Designing a minibinder for a DUF1836 domain-containing protein from Bacillota

Target sequence: MSEQELLEQLRAGMDTTPLHTGDLPPLDLYMDQVLAMLEERFQSGARQPGEKTITKTIINNYSKARLLQKPVGKKYTPEHLLVITLIQTLKQSLSLEDVGRLFAACPEFSGEGRYDAAAVHARYEDFERMKLSQEKLAEAIQENMKDCQAEDLFSQVLYLANLSGALSLTAQRLIDTLPQPEKPGRGKKQPAAPKSAAGI

Starting binder sequence: DDDDDDYFEASLRRFAEKGYSKEIQLQWFVRFMKLLGRRLKEYEEENEDGDNEEAIEDVKEEIKGLKRDFKKFEKEFKQ

Modelled complex:
Amino acid sequence: MSEQELLEQLRAGMDTTPLHTGDLPPLDLYMDQVLAMLEERFQSGARQPGEKTITKTIINNYSKARLLQKPVGKKYTPEHLLVITLIQTLKQSLSLEDVGRLFAACPEFSGEGRYDAAAVHARYEDFERMKLSQEKLAEAIQENMKDCQAEDLFSQVLYLANLSGALSLTAQRLIDTLPQPEKPGRGKKQPAAPKSAAGI
Amino acid sequence: DDDDDDYFEASLRRFAEKGYSKEIQLQWFVRFMKLLGRRLKEYEEENEDGDNEEAIEDVKEEIKGLKRDFKKFEKEFKQ
Repeated sequence: MSEQELLEQLRAGMDTTPLHTGDLPPLDLYMDQVLAMLEERFQSGARQPGEKTITKTIINNYSKARLLQKPVGKKYTPEHLLVITLIQTLKQSLSLEDVGRLFAACPEFSGEGRYDAAAVHARYEDFERMKLSQEKLAEAIQENMKDCQAEDLFSQVLYLANLSGALSLTAQRLIDTLPQPEKPGRGKKQPAAPKSAAGI
Repeated sequence: DDDDDDYFEASLRRFAEKGYSKEIQLQWFVRFMKLLGRRLKEYEEENEDGDNEEAIEDVKEEIKGLKRDFKKFEKEFKQ
């Protein structure tokens, strides 16, 4: 891949936030409206044309795993769309178990009750800012690849796969520093929420 | 039922928060009805061996719910 083509691909891969808070509908949504809103938006991350990266089964599994609040009356709030989008992004690098451990440290993403719209929006806006910051890294990554002589396709893939693995491992290790939540319904002790969770 | 009334009330609350005119509110309901209609057609076209029968019934119920809310909205708009 040429130097210019590689930089374009790096920028495209880093600019993959499919849903912005300004895109939210002013309505609670049935499942098929959720799918219609998100299927096209997630298509940029699909490896094959027409590949479904979000499905009814996936959304139901998120609710069953208590990563996503259950709908009320089969209806999803706009905050559900933000949380689904966040889970879809995180699961590219983290297991759903690790996403659950991360969400347990963030009460605004509790899989029970009703979302606090202001709190969910504020946290999601933090994520949007992080994505913008990551876009500045594309040129630095390309320059480092050049310094490491990662110039043919095999070496370019090897470099990117190794970097991705190192970053994922780092995120997993940060999750491992969080207090483990107690098993549901049995323990009388609550795990202490980390007070420094603002760094995550 | 009570869930359908909650959907309508939540929609009114969100429109009020955004300060949308009734014309814009109707445009959102029409847009969402068109979305559900397209979903139903897609499920029916891909329903070989009855694989989509549950999805078809689900989206039909969603359409019924949205139609009730649309009629309520349309009635208030003409006032």

All structures and binding outcomes here are computed predictions, and none has been measured.

1. Is the Y20H and L66K variant predicted to bind worse than the starting design, our first reference? Yes, far worse. The binder's loop residue Tyr20 rests on target Pro26, while its Leu66, in helix 3, grazes target Tyr30 and Gln33. The variant cannot be placed reliably on the target. A smaller ring against the proline or a new charge at the interface could be responsible, but the two replacements cannot be separated.

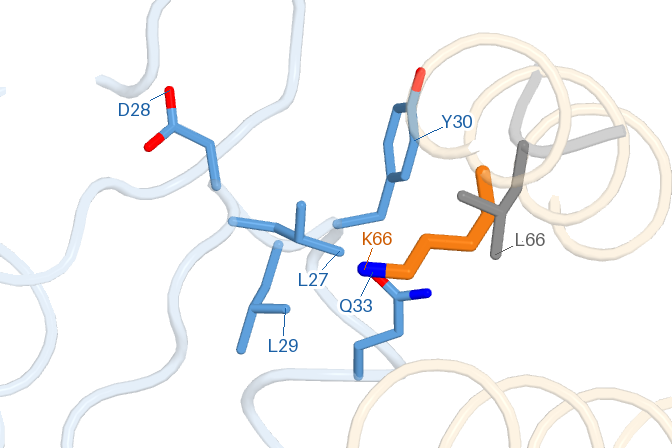
L66K near target Tyr30 and Gln33, with the old side chain gray, the new one orange and target residues blue. Here and below, any dashes link polar atoms that lie close in one sampled model; some don't hold up in repeat predictions, and the text doesn't count them.

2. How is R14V expected to bind relative to the reference? Much more weakly. From binder helix 1, Arg14 lies against target Pro26 and Pro78 and forms salt bridges with target Asp28 and Glu79. Valine leaves no dependable binding arrangement, probably because it has neither the reach nor the positive charge to serve this acidic patch.

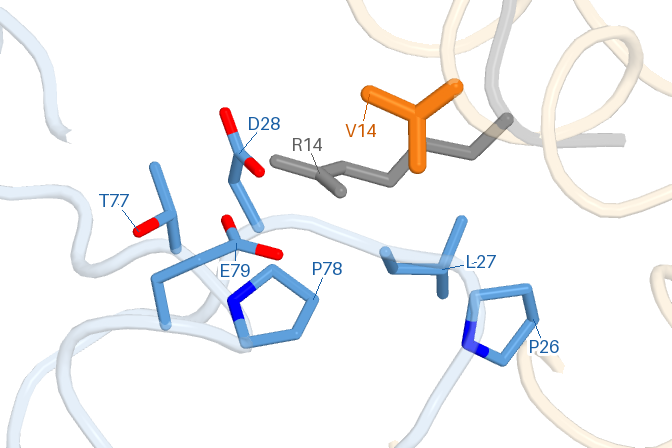
R14V near target Pro26, Asp28, Pro78 and Glu79.

3. Does R39M help, hurt or leave predicted binding unchanged? It hurts badly. Arg39, in binder helix 2, touches target Leu35 and forms salt bridges with target Asp32 and Glu39. With methionine, the binder's position becomes uncertain. Methionine is long and flexible but neutral, which suggests that this site needs the charge.

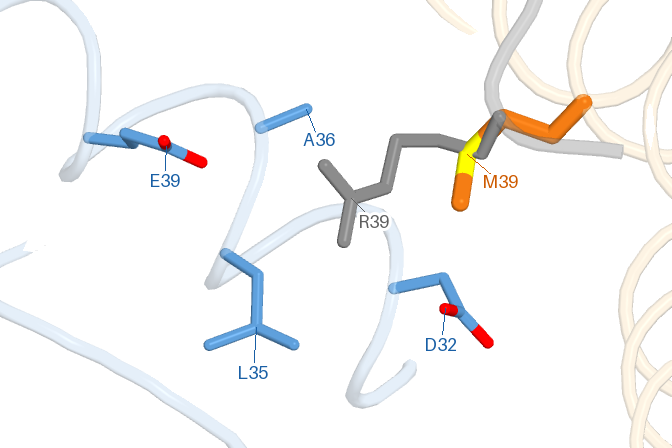
R39M near target Asp32, Leu35 and Glu39.

4. Does R13K bring about stronger predicted binding? Yes, and the variant becomes the reference. Neither arginine nor lysine at this helix 1 position keeps a lasting contact with the target. Elsewhere, binder Tyr7 gains a hydrogen bond to target Asp28, and binder Phe15 reaches target Pro78. Binder Arg14 leaves target Pro26 and Pro78 and approaches the like-charged target Arg114, while binder Tyr43 stops resting against target Asp32. These mixed shifts do not clearly explain the gain.

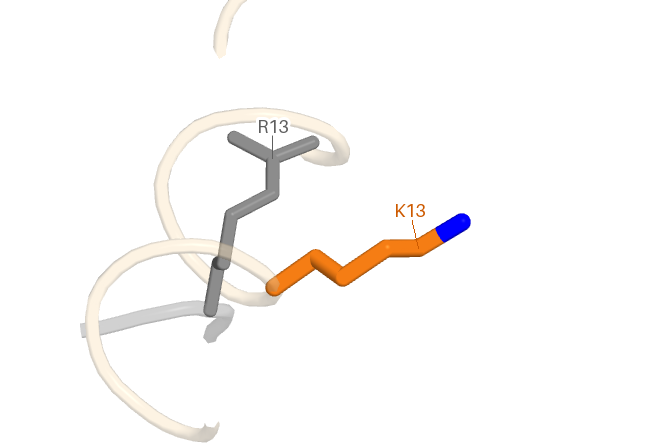
R13K, with no target residue close enough to be drawn.

5. Could S11H with D69F cost the binder some of its predicted grip? Yes, the grip loosens greatly. Binder Ser11, in helix 1, only brushes target Asp28, but binder Asp69, in helix 3, hydrogen-bonds to target Tyr30 and forms a salt bridge with target Lys75. The variant has no trustworthy placement. Phenylalanine can make neither of those bonds, a plausible cause, although the bulkier histidine may contribute.

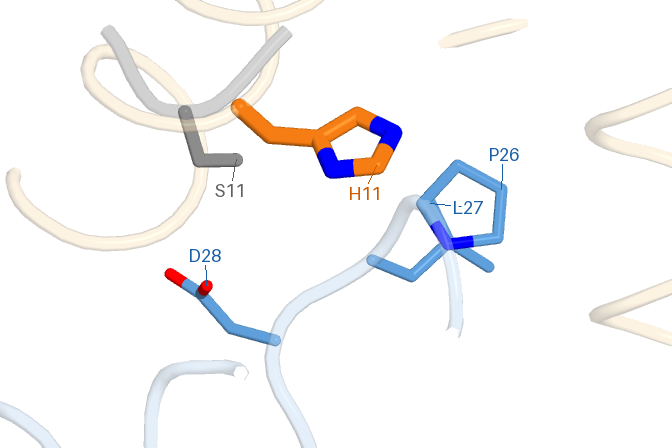
S11H near target Pro26, Leu27 and Asp28, with the variant laid onto the earlier design's position.

6. Will the target be bound less tightly after E62S? Yes, far less tightly in the model. Glu62, in binder helix 3, lies against target Tyr30 and Asp32 and hydrogen-bonds to the backbone of the latter, despite their like charges. Serine removes that repulsion, yet no reliable complex emerges. In this sequence, the glutamate's contacts may be worth more than its charge costs.

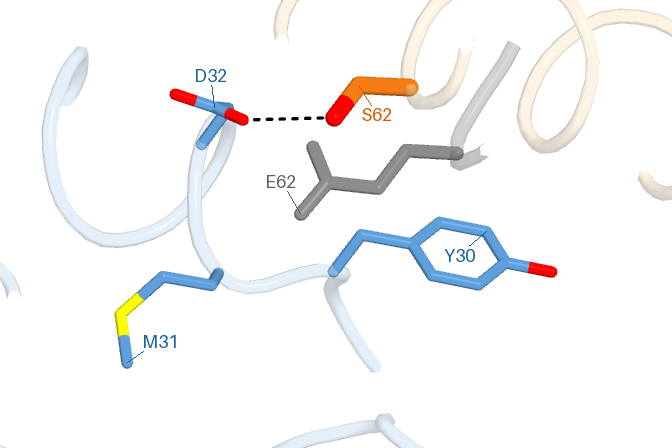
E62S near target Tyr30, Met31 and Asp32.

7. Is the E62D variant predicted to bind worse? Yes, far worse. The binder's aspartate still touches target Tyr30 and gains a salt bridge with target Lys74, but it loses the packing and backbone hydrogen bond at target Asp32. The bond from binder Tyr7 to target Asp28 also goes, as does the contact of binder Phe15 with target Pro78. The shorter acid seems to keep the repulsion from Asp32 without the compensating contacts.

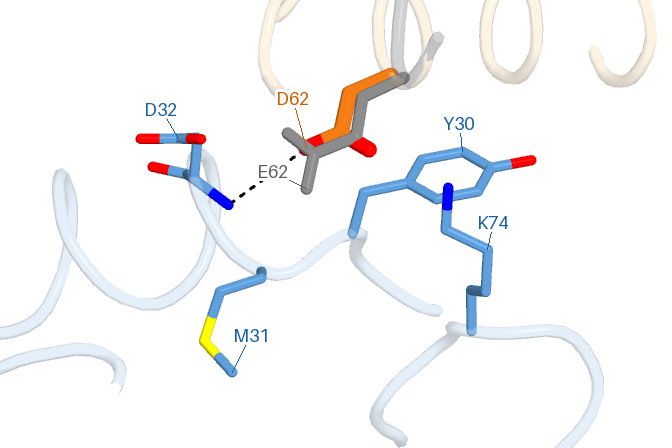
E62D near target Tyr30, Asp32 and Lys74.

8. What is the expected outcome of Y7F relative to the reference? Binding is likely much impaired. Tyr7, in binder helix 1, hydrogen-bonds to target Asp28 and lies against target Val72, Lys75 and Arg114. Phenylalanine touches only Asp28 and Val72. Binder Phe15 also loses target Pro78, and binder Lys18 its salt bridge with target Glu79. Since only a hydroxyl is removed, its hydrogen bond probably helps seat this helix.

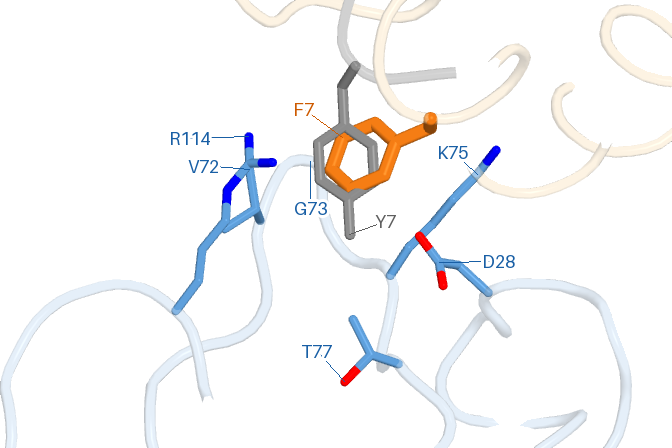
Y7F near target Asp28, Val72, Lys75 and Arg114.

9. Is Y7W with L66D predicted to help, hurt or be neutral? It hurts severely, leaving the binder without a credible position. Tryptophan at binder position 7 is larger than tyrosine and lacks the hydroxyl suited to target Asp28. Aspartate at binder position 66 puts a charge where leucine lightly meets target Tyr30 and Gln33. Either could be the problem.

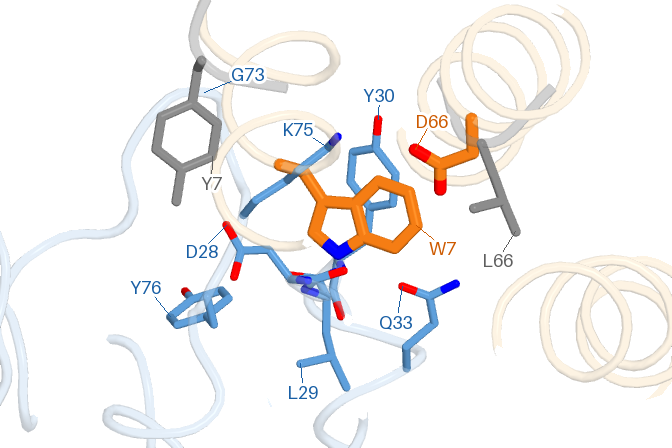
Y7W and L66D near target Asp28, Tyr30, Gln33 and Lys75, with the variant laid onto the earlier design's position.

10. Does S11K with K18Y strengthen predicted binding? No, binding weakens sharply. In binder helix 1, Lys11 only skims target Asp28, as serine does, while Tyr18 trades the lysine's salt bridge with target Glu79 for contact with target His121. Binder Arg14 picks up Glu79, but binder Tyr7 loses target Val72, and binder Gln25 loses its hydrogen bond to the backbone of target Pro26. The helix may be seated less well, though neither replacement can be singled out.

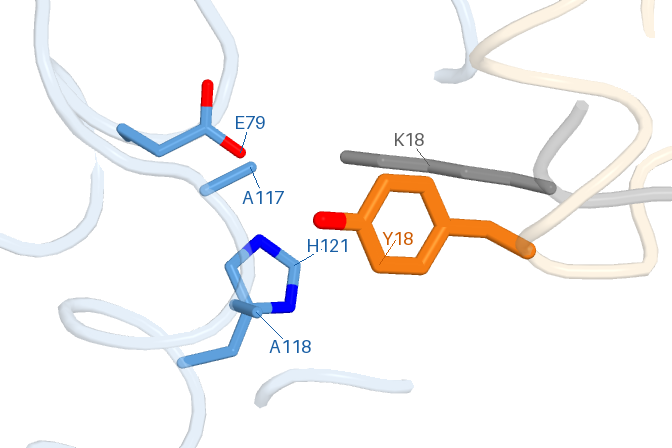
K18Y near target Glu79, Ala117 and His121.

11. Could Y20N with D69N loosen the modelled grip? Yes, greatly, and no convincing complex remains. Asparagine at binder position 20 has no ring to lay against target Pro26. At binder position 69 it might still hydrogen-bond to target Tyr30, but it has no charge to pair with target Lys75. Both losses are plausible causes.

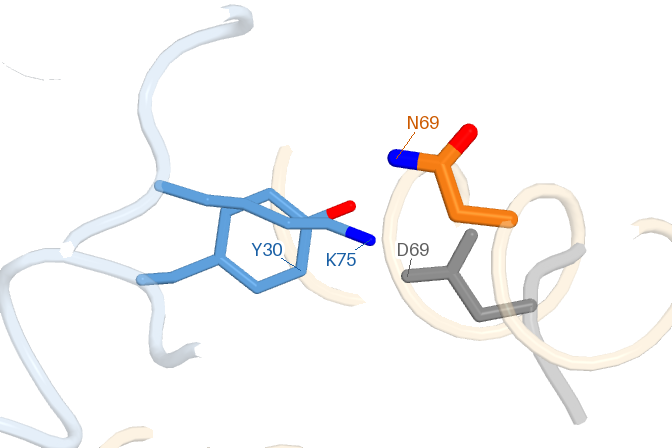
D69N near target Tyr30 and Lys75, with the variant laid onto the earlier design's position.

12. Is the target expected to be bound less tightly after E62G? Yes, much less tightly, with the binder's placement in doubt. Glycine has no side chain to take over the contacts of binder Glu62 with target Tyr30 and Asp32. It also tends to destabilize helices, which may add to the loss.

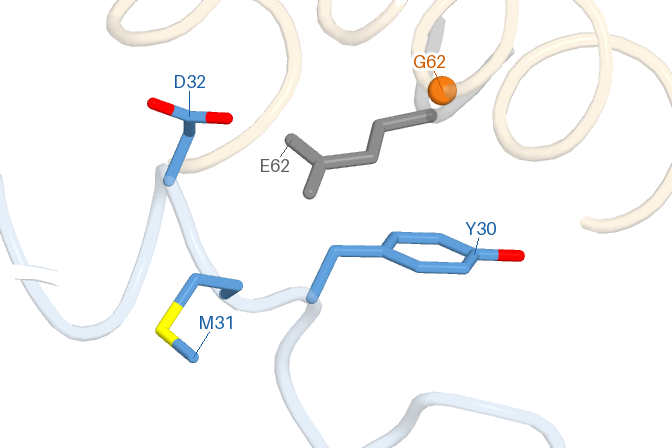
E62G near target Tyr30, Met31 and Asp32, with the variant laid onto the earlier design's position.

13. Is the E9L and F15Y variant predicted to bind worse? No, about equally, so the reference stays. Both sites are in binder helix 1, where position 9 has no persistent target contact before or after. Binder Tyr15 keeps the phenylalanine's contacts with target Pro26, Leu27 and Pro78 and adds a hydrogen bond to target Asp28. The hydroxyl appears to fit, but the pair brings no clear gain.

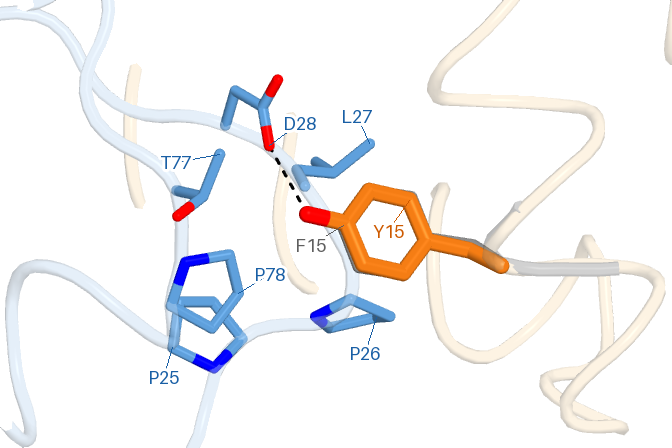
F15Y near target Pro26, Leu27, Asp28 and Pro78.

14. How should F29N with E62A compare with the reference? Binding is likely far poorer, and the model finds no dependable fit. Phe29, in binder helix 2, makes a hydrophobic contact with target Leu27 that polar asparagine is ill suited to keep. Alanine at binder position 62 offers no side-chain hydrogen bond to target Asp32. Their shares of the loss are unknown.

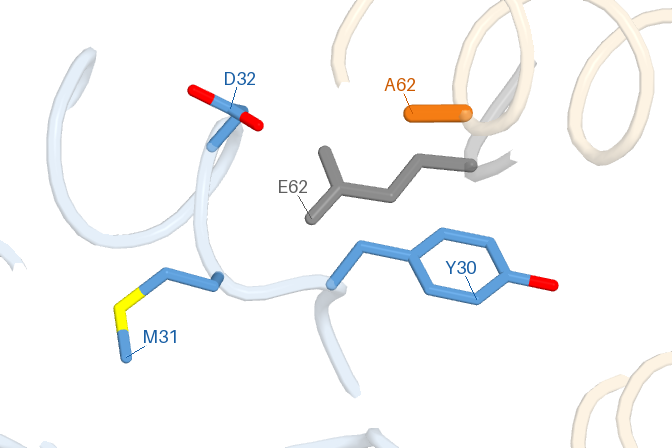
E62A near target Tyr30, Met31 and Asp32.

15. Does D69Y help, hurt or make no difference to predicted binding? It hurts greatly, and the binder cannot be positioned with confidence. Tyrosine replaces the small binder acid that bonds to target Tyr30 and Lys75 with a large neutral ring. This lone replacement, consistent with trials 5 and 11, suggests that a short, negatively charged side chain matters here.

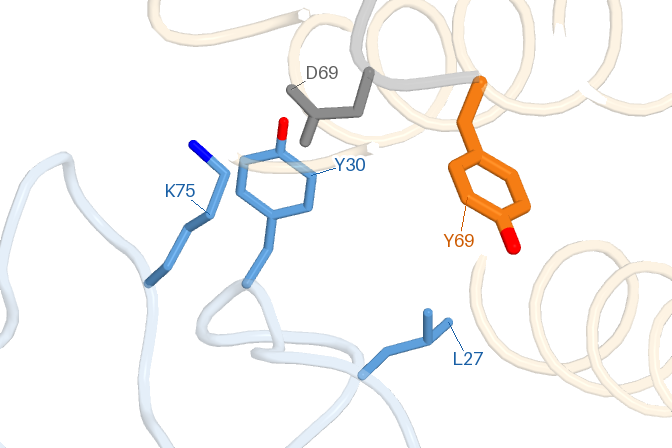
D69Y near target Leu27, Tyr30 and Lys75.

16. Does F15Y with E62S bring about stronger predicted binding? Yes, and this variant becomes the reference. Binder Tyr15 keeps the ring's contacts with target Pro26, Leu27 and Pro78, and now also touches and hydrogen-bonds to target Asp28. Binder Ser62 gives up target Tyr30 but hydrogen-bonds to target Asp32 without the charge repulsion. Elsewhere, binder Ile24 gains target Pro26, while some contacts disappear, including the salt bridge from binder Lys18 to target Glu79. E62S alone fares far worse, and F15Y with E9L changes little, so the benefit seems to depend on the combination. Perhaps the extra anchor from Tyr15 lets the serine settle against Asp32.

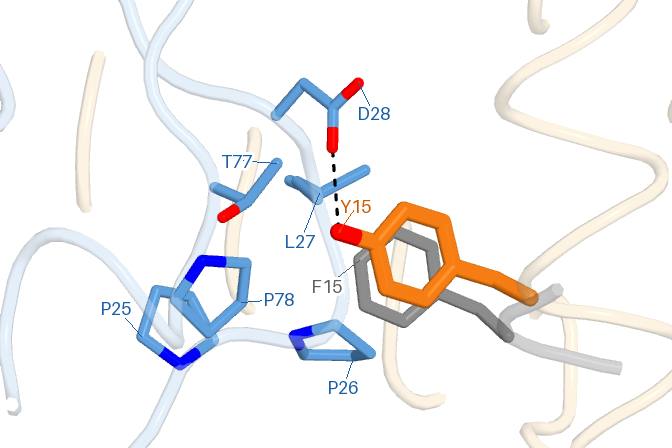
F15Y near target Pro26, Leu27, Asp28 and Pro78.

17. Could E45A cost the binder some of its predicted grip? No, the grip stays about as before, and the replacement is not kept. Neither glutamate nor alanine at this position in binder helix 2 holds a contact with the target. Both suit a helix, which may explain why so little changes.

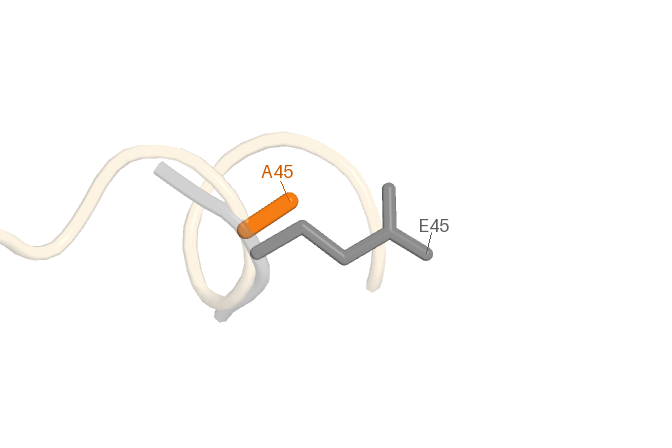
E45A, with no target residue close enough to be drawn.

The best design overall comes from trial 16 and carries R13K, F15Y and E62S. It is predicted to bind far better than the starting design, with a confidently modelled interface.

Final binder sequence: DDDDDDYFEASLKRYAEKGYSKEIQLQWFVRFMKLLGRRLKEYEEENEDGDNEEAIEDVKESIKGLKRDFKKFEKEFKQ

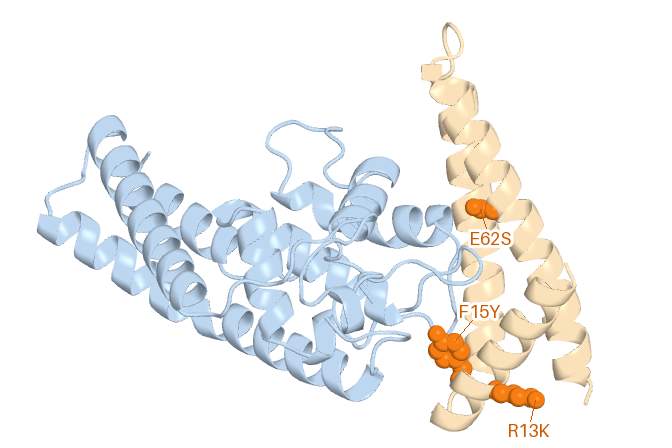
The whole final complex, with the target pale blue, the binder pale orange and the side chains that differ from the start as orange spheres.

The predictions favor a binder that covers the target's loop from Pro25 to Leu29 with aromatic side chains, here Tyr15, Tyr20, Trp28, Phe29 and Phe32, and surrounds target Asp28 with polar partners. Those partners are the tyrosines at binder positions 7 and 15 and the arginine at 14. On the adjoining target helix, Asp32 and Glu39 call for a positive side chain such as binder Arg39. A small hydrogen-bonding serine at binder position 62 also suits target Asp32, though it is favored only alongside Tyr15. Target Tyr30 and Lys75 call for a short acid at binder position 69. Lysine is preferred to arginine at binder position 13, for reasons the contacts leave unclear.

The predictions argue against removing the hydroxyl of binder Tyr7, making binder positions 14, 39 or 69 neutral, and placing aspartate or glycine at 62. Smaller polar residues at binder positions 20 and 29, larger residues at 11, tyrosine at 18 and charges at 66 also merit caution, although these appear only in paired replacements.